# A minibinder for a Corynebacterium FMN reductase

Let's begin with a phenylalanine. It sat in a loop of our target, the NADPH-dependent FMN reductase from Corynebacterium, with four side chains of a 71-residue minibinder gathered around it. Every structure and binding effect you'll hear about was computed, not measured.

The target: MGAPRIALFAGTVREGRNSIKIAEWAKSVLDTADIDAEFEILDLAAQELGKFTSATPPRMHEGAYEEPELAAWSEKVGSFDGFLFLTGEYNGSVPGVMKNAVDALFAEWTEKPVGFIGWGSTGASSALDHWHTVVTFLGMSIVGEDLKLPFAEFFPDFTFTPGEAQDAAVLALGTAVAAAATK

The starting binder: SSKEERIEILKAHAEFLKKRGLTSTSPKIAIDFGKENKGKYKKENLEKFGEFIFDMIDAEEYAEDFKKAIN

The predicted pose of the binder on its target:
Amino acid sequence: MGAPRIALFAGTVREGRNSIKIAEWAKSVLDTADIDAEFEILDLAAQELGKFTSATPPRMHEGAYEEPELAAWSEKVGSFDGFLFLTGEYNGSVPGVMKNAVDALFAEWTEKPVGFIGWGSTGASSALDHWHTVVTFLGMSIVGEDLKLPFAEFFPDFTFTPGEAQDAAVLALGTAVAAAATK
Amino acid sequence: SSKEERIEILKAHAEFLKKRGLTSTSPKIAIDFGKENKGKYKKENLEKFGEFIFDMIDAEEYAEDFKKAIN
């Protein structure tokens, strides 16, 4: 008890998404390792922020921060000591719904370590560059080396197929985030 | 084999994007790729590629348009 809690942030909203499959693989590798940390999948779809499309109540009422879904999101993110962002690349940039969820908060991110796993034609190379800018502005600390999962290399049968090198890379990322989250 | 062809499709798609200076695809770009490569691959494999790509970019509603484009 007292070990840091590290979120594997699965940042798309659709059920059955490959982001959740990649998160489950990463968690299984990290859970079998001797790392003094707790790894939990933070699935954006489970947070129902995608359903948060209605106008935020006017600030004069109870303010936007009193909506149940946003309050739950704030509490959930605030409870983690560090993050692995699991990201695709849409239109050469970050997934819009993931960016929206990140933008909803500020203090909950600040001074926390973050590492990255990306997938796509180039392994999300452009989205990762954009995420680095975003998290740096939020005051997060980027740790470890980004793990890029190009489609042609790691989805050879249209199915995510990691090898021992990818297992080792995830282990290195999780270890780096856990170490940085331990003050 | 069919697995080897699916890998070849992924590599061809990556090259198609690279020639256009792109790091990711979109529904239109994926459909254009399918049109340019219909008849080159087994239809089943190209259809599965379309399903995969649209799932990966959160655009599953375009899978039928892709099937029509390569028919």

That residue was the target's Phe158, part of an aromatic patch with Phe151 and Phe155 that faced binder helices 1 and 3. Elsewhere, a binder loop met the target's Glu89, and two binder carboxylates met its Arg14. Each design was made from the best so far, which I'll call the reference.

## Leu10→Asn/Ser24→Glu

Seemingly, this design had higher predicted affinity than the start. In helix 1, Leu10 had simply packed against the target, whereas Asn hydrogen-bonded to the backbone of its Phe151, Phe155 and Pro156. In the binder's loop, position 24 traded hydrogen bonds with the target's Glu89 and Gly92 for bonds to Ser121. Either exchange could have helped, and both were carried forward as the new reference.

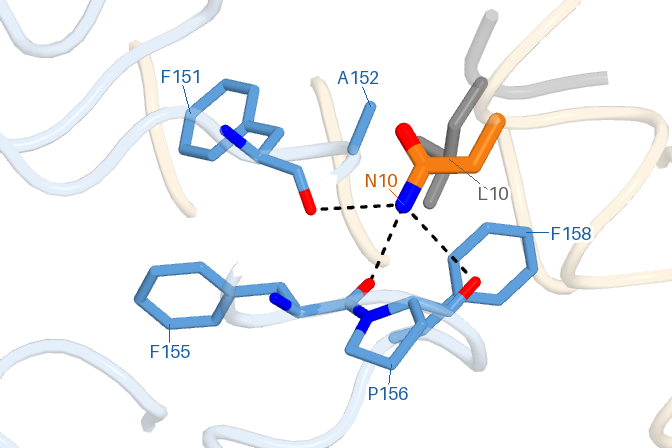
Leu10→Asn beside target Phe151, Phe155 and Pro156, with the old side chain gray, the new one orange and target residues blue. Here and below, any dashes link polar atoms that lie close in one sampled model; the description keeps to bonds found in a majority of the models.

## Ile7→Lys/Asp55→Glu

These mutations probably impaired binding, the prediction said. Lys7 kept the target's Pro156 but lost touch with Asp157. In helix 3, the longer Glu55 hydrogen-bonded to target Asn18 and gave up the salt bridge to Arg17, perhaps a poor trade. The reference stood.

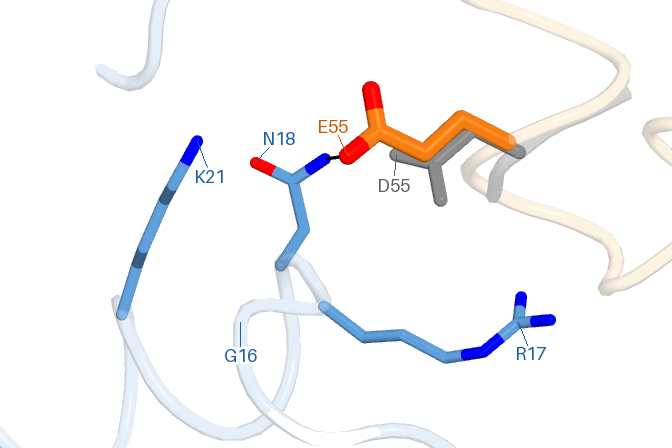
Asp55→Glu near target Arg17 and Asn18.

## Ile53→Phe/Glu60→Tyr

With this pair, the modelled binder appeared to bind less tightly. Phe53 packed on target Phe151, as Ile had. But Glu60, in helix 4, had formed salt bridges with target Arg14 and Arg17, and neutral Tyr merely leaned on Arg14. The binder's Thr23 also lost hydrogen bonds, so the cost may have been spread out.

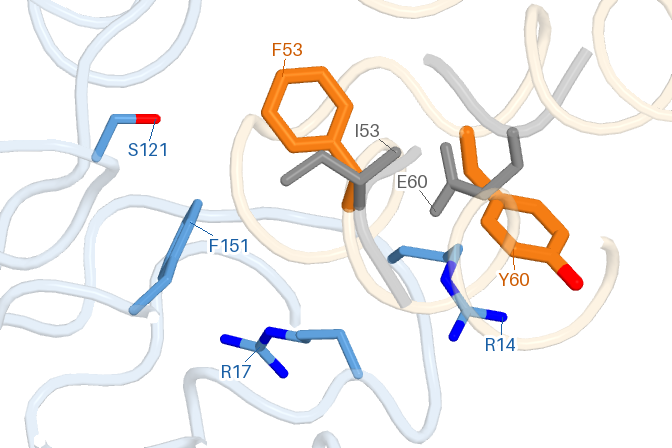
Ile53→Phe and Glu60→Tyr with target Phe151, Arg14 and Arg17.

## Asn10→Ser/Met56→Phe

Had we adopted these, the predicted hold would have been far weaker. Short Ser10 kept only one of Asn's three backbone partners, target Pro156. Phe56 retained Met's contacts with target Asn18, Trp119, Phe151 and Phe155 and added Ser19. I suspect the lost hydrogen bonds, though a rigid ring might also have fitted poorly.

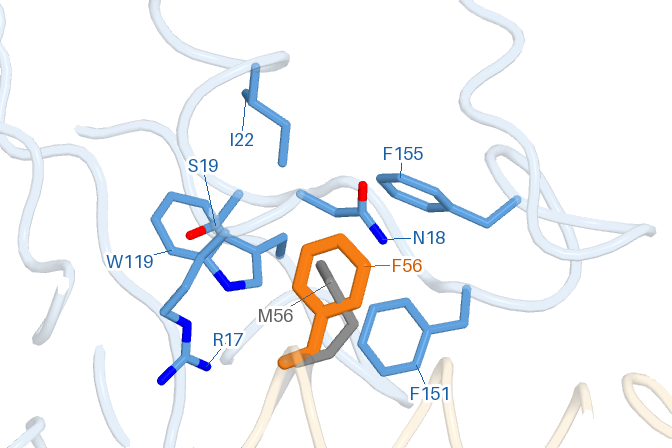
Met56→Phe among target Asn18, Trp119, Phe151 and Phe155.

## Phe49→Ile/Glu60→Asp

Here the computed affinity came out far below the reference's. Ile49 still touched target Phe158, though without an aromatic ring. Asp60 kept the charge and the bridge to target Arg14 but lost Arg17, plausibly for want of reach. Again, the binder's Thr23 lost contacts.

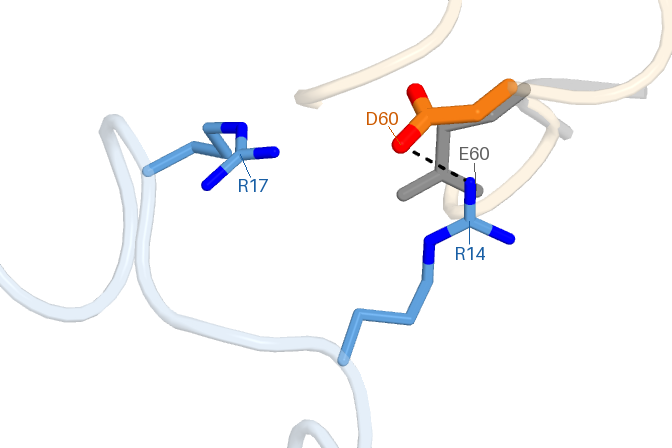
Glu60→Asp beside target Arg14 and Arg17.

## Phe52→Met/Asp58→Val

This pair probably impaired binding severely, according to the model. Phe52, in helix 3, had touched all three phenylalanines of the target's patch, while loop residue Asp58 had paired with target Arg14. With ring and charge both gone, the binder could not be placed reliably, leaving no new contacts to interpret.

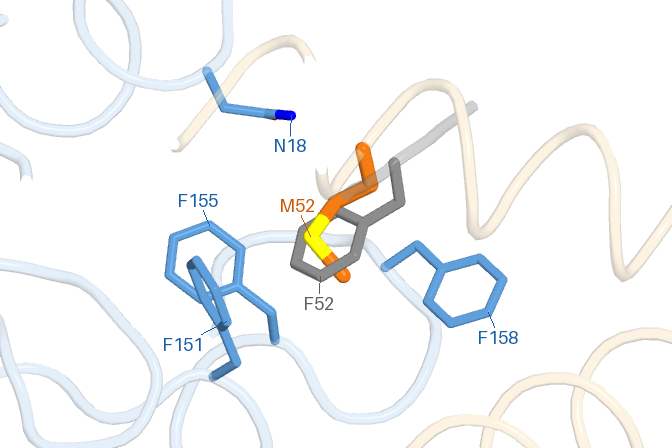
Phe52→Met with target Phe151, Phe155 and Phe158.

## Lys48→Gln/Met56→Gln

With two new glutamines, the binder appeared to bind much less tightly in the prediction. Gln48 still lay against target Phe158. Gln56 hydrogen-bonded to target Asn18 and kept Phe151, but lost Trp119 and Phe155. A polar amide was presumably a poor substitute for Met among those rings.

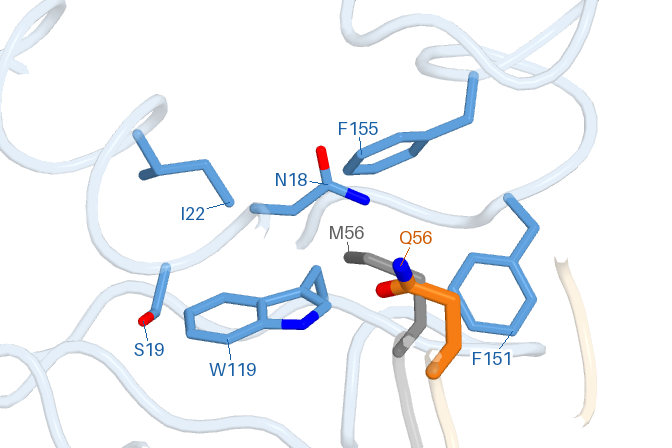
Met56→Gln near target Asn18, Trp119, Phe151 and Phe155.

## His13→Lys/Asp58→Glu

Adopting these would have loosened the predicted hold. Lys13 hydrogen-bonded to target Ser121, which His had only grazed. Glu58 stayed against target Tyr90 but lost the Arg14 salt bridge. Notice that the charge was unchanged, so its placement may have been what mattered.

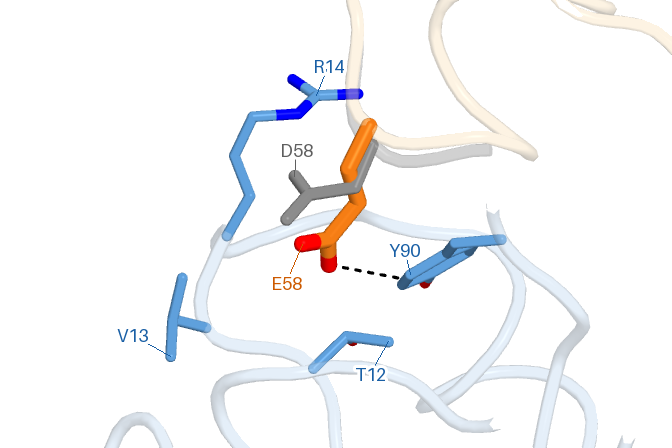
Asp58→Glu beside target Arg14 and Tyr90.

## Ile53→Thr/Asp55→Leu

This variant's modelled affinity was seemingly lower than the reference's. The smaller, polar Thr53 fell away from target Phe151. Leu55 could not pair with target Arg17 and only brushed Glu15 and Asn18. Either loss might explain the result.

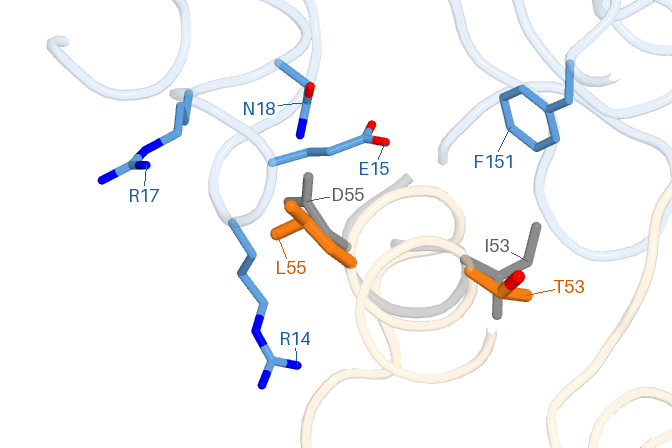
Ile53→Thr and Asp55→Leu with target Phe151, Arg17 and Asn18.

## Lys48→Arg/Phe52→Tyr

These conservative mutations probably weakened binding, by the calculation. Arg48 packed on target Phe158 as Lys had. Tyr52 kept target Phe155 and Phe158 but lost Phe151, suggesting the hydroxyl was awkward there. The binder's acids also rearranged: Asp55 gained a bridge to target Arg14, while Glu60 lost Arg17.

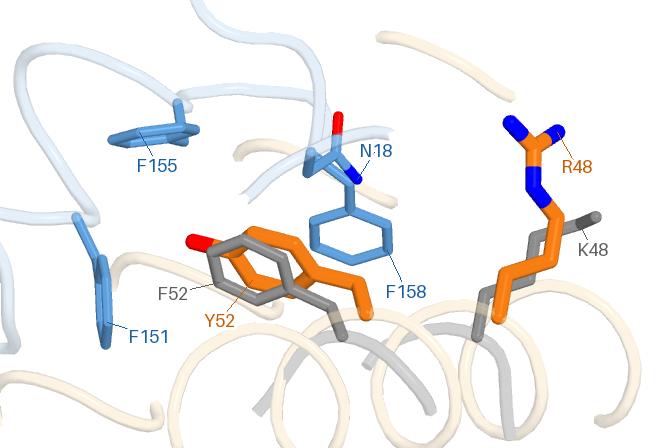
Lys48→Arg and Phe52→Tyr with target Phe151, Phe155 and Phe158.

## Arg6→Ala/Asn45→Ser

With these, the binder appeared to bind about as tightly in the model. Ala6 still packed on target Asp157 and Phe158, and Ser45, like Asn, only skimmed Phe158. Neither original side chain seemed essential, but the reference stayed unchanged.

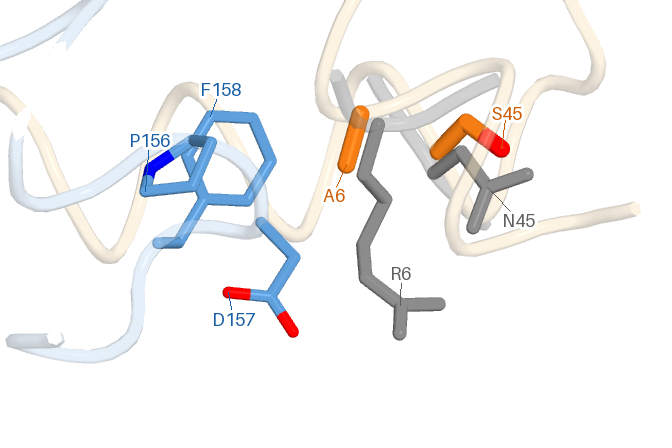
Arg6→Ala and Asn45→Ser near target Asp157 and Phe158.

## His13→Phe/Asp58→Ala

Had these been kept, the expected hold would have been far weaker. Phe13 hardly met target Ser121, much like His. Ala58 lost both target Arg14 and Tyr90, and binder residues 23 and 24 each shed a hydrogen bond. That fitted a role for Asp58 as an anchor.

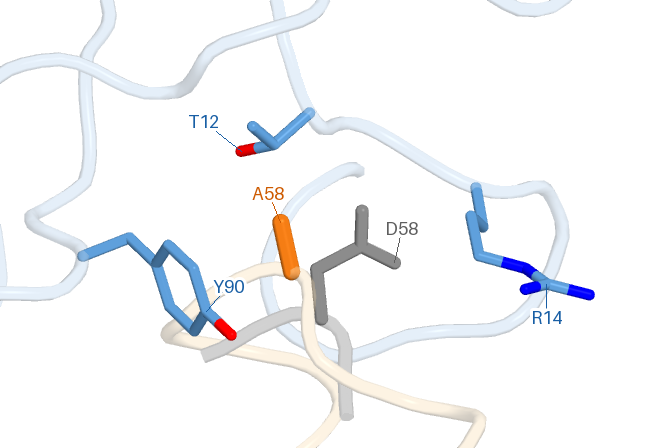
Asp58→Ala near target Arg14 and Tyr90.

## Ile9→Glu/Phe52→Leu

Predicted affinity here fell far short of the reference's. Ile9 had been only marginally in contact with target Phe158, whereas Phe52 had spanned the patch. As with Met52, no trustworthy pose emerged. Leu may not have replaced the ring, although the new charge at position 9 could share the blame.

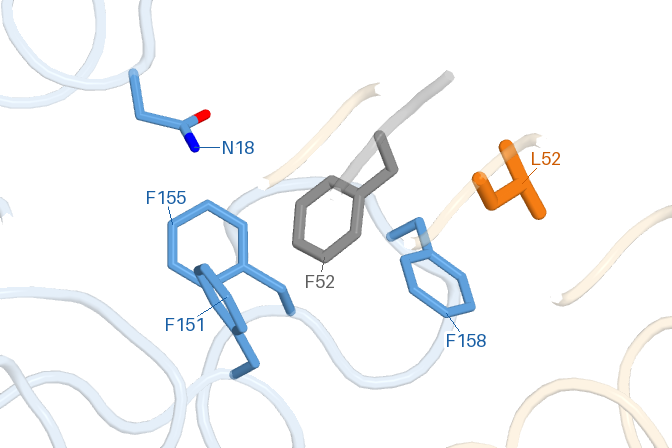
Phe52→Leu with target Phe151, Phe155 and Phe158.

## Arg6→Glu/Asn10→Gln

This pair probably damaged binding badly, on the model's evidence. Glu6 put a negative charge beside target Asp157. Gln10, one carbon longer than Asn, packed well but kept only the backbone hydrogen bond to target Phe155. Repulsion and a misplaced amide were both plausible causes.

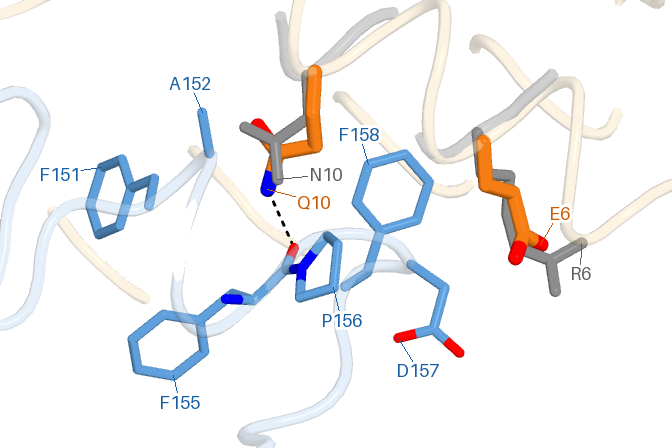
Arg6→Glu and Asn10→Gln near target Phe151, Phe155, Pro156 and Asp157.

## Phe16→Tyr/Gly50→Ala

With these, the binder appeared to bind more tightly in the prediction, and both entered the reference. Neither position made steady contact with the target, before or after, so contacts didn't explain it. Ala favors helices more than Gly does and might have steadied helix 3, but Tyr16 in helix 1 could equally have contributed.

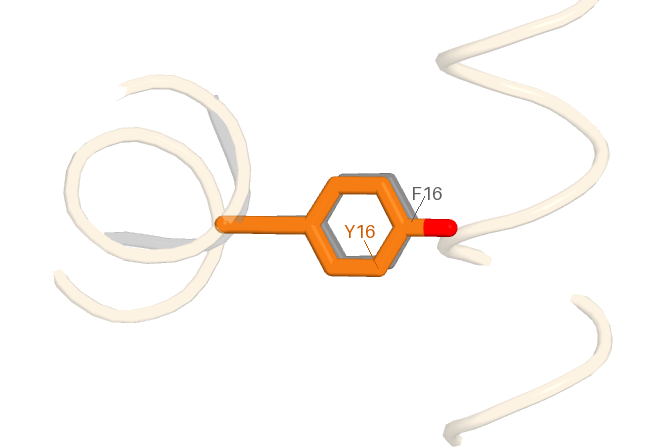
Phe16→Tyr, with no target residue close enough to be drawn.

## Asn10→Val/Glu24→Lys

Adopting these would have greatly weakened the predicted hold, so the reference stood. Val10 packed on the target's patch but had no amide to bond with its backbone. Lys24 gained a salt bridge to target Glu89 and a hydrogen bond to Ser126, while losing the bonds to Ser121, and neighboring Thr23 lost its bond to Glu89. An attractive new charge pair evidently wasn't enough.

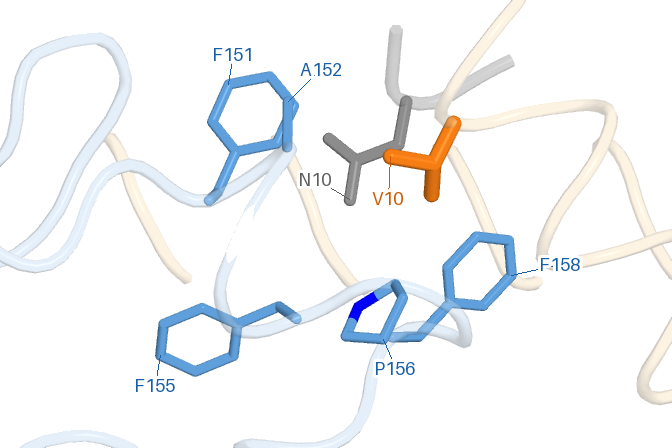
Asn10→Val beside target Phe151, Phe155 and Pro156.

## What this target wants

The best design carried Leu10→Asn/Phe16→Tyr/Ser24→Glu/Gly50→Ala. Its predicted binding was far better than the start's, with a confidently modelled interface.

Its sequence: SSKEERIEINKAHAEYLKKRGLTETSPKIAIDFGKENKGKYKKENLEKFAEFIFDMIDAEEYAEDFKKAIN

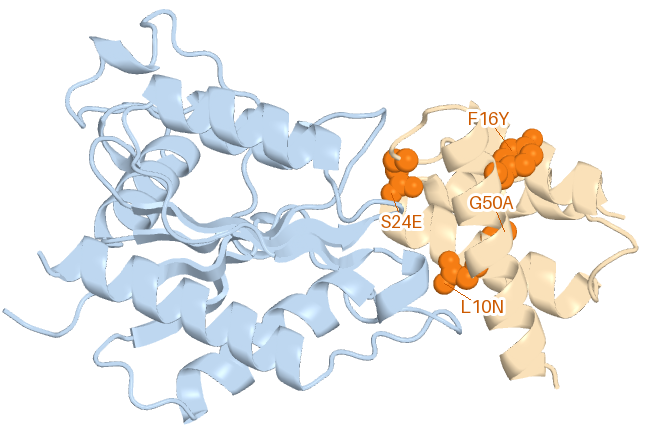
The final complex, target pale blue and binder pale orange, with side chains that differ from the start as orange spheres.

So what should you take home? Mutations always came in pairs, so these single-position lessons are inferences.

Against the target's aromatic patch, the predictions favored hydrophobic binder residues: Phe49, Phe52, Ile53 and Met56. Beside them, they favored Asn10, whose short amide bonded to three target backbone positions. In the binder's loop, Thr23 bonded to target Glu89, Thr122 and Ser126, and Glu24 to Ser121. Facing target Arg14 and Arg17, they favored acids of particular lengths: Asp55, Asp58 and Glu60. Away from the interface, they favored Tyr16 and Ala50 together.

They argued against replacing Phe52, putting polar residues at 53 or 56, swapping Asn10 for Ser, Gln or Val, and resizing or neutralizing those three acids. Binder position 6 tolerated Ala, but an acid there, next to target Asp157, looked best avoided.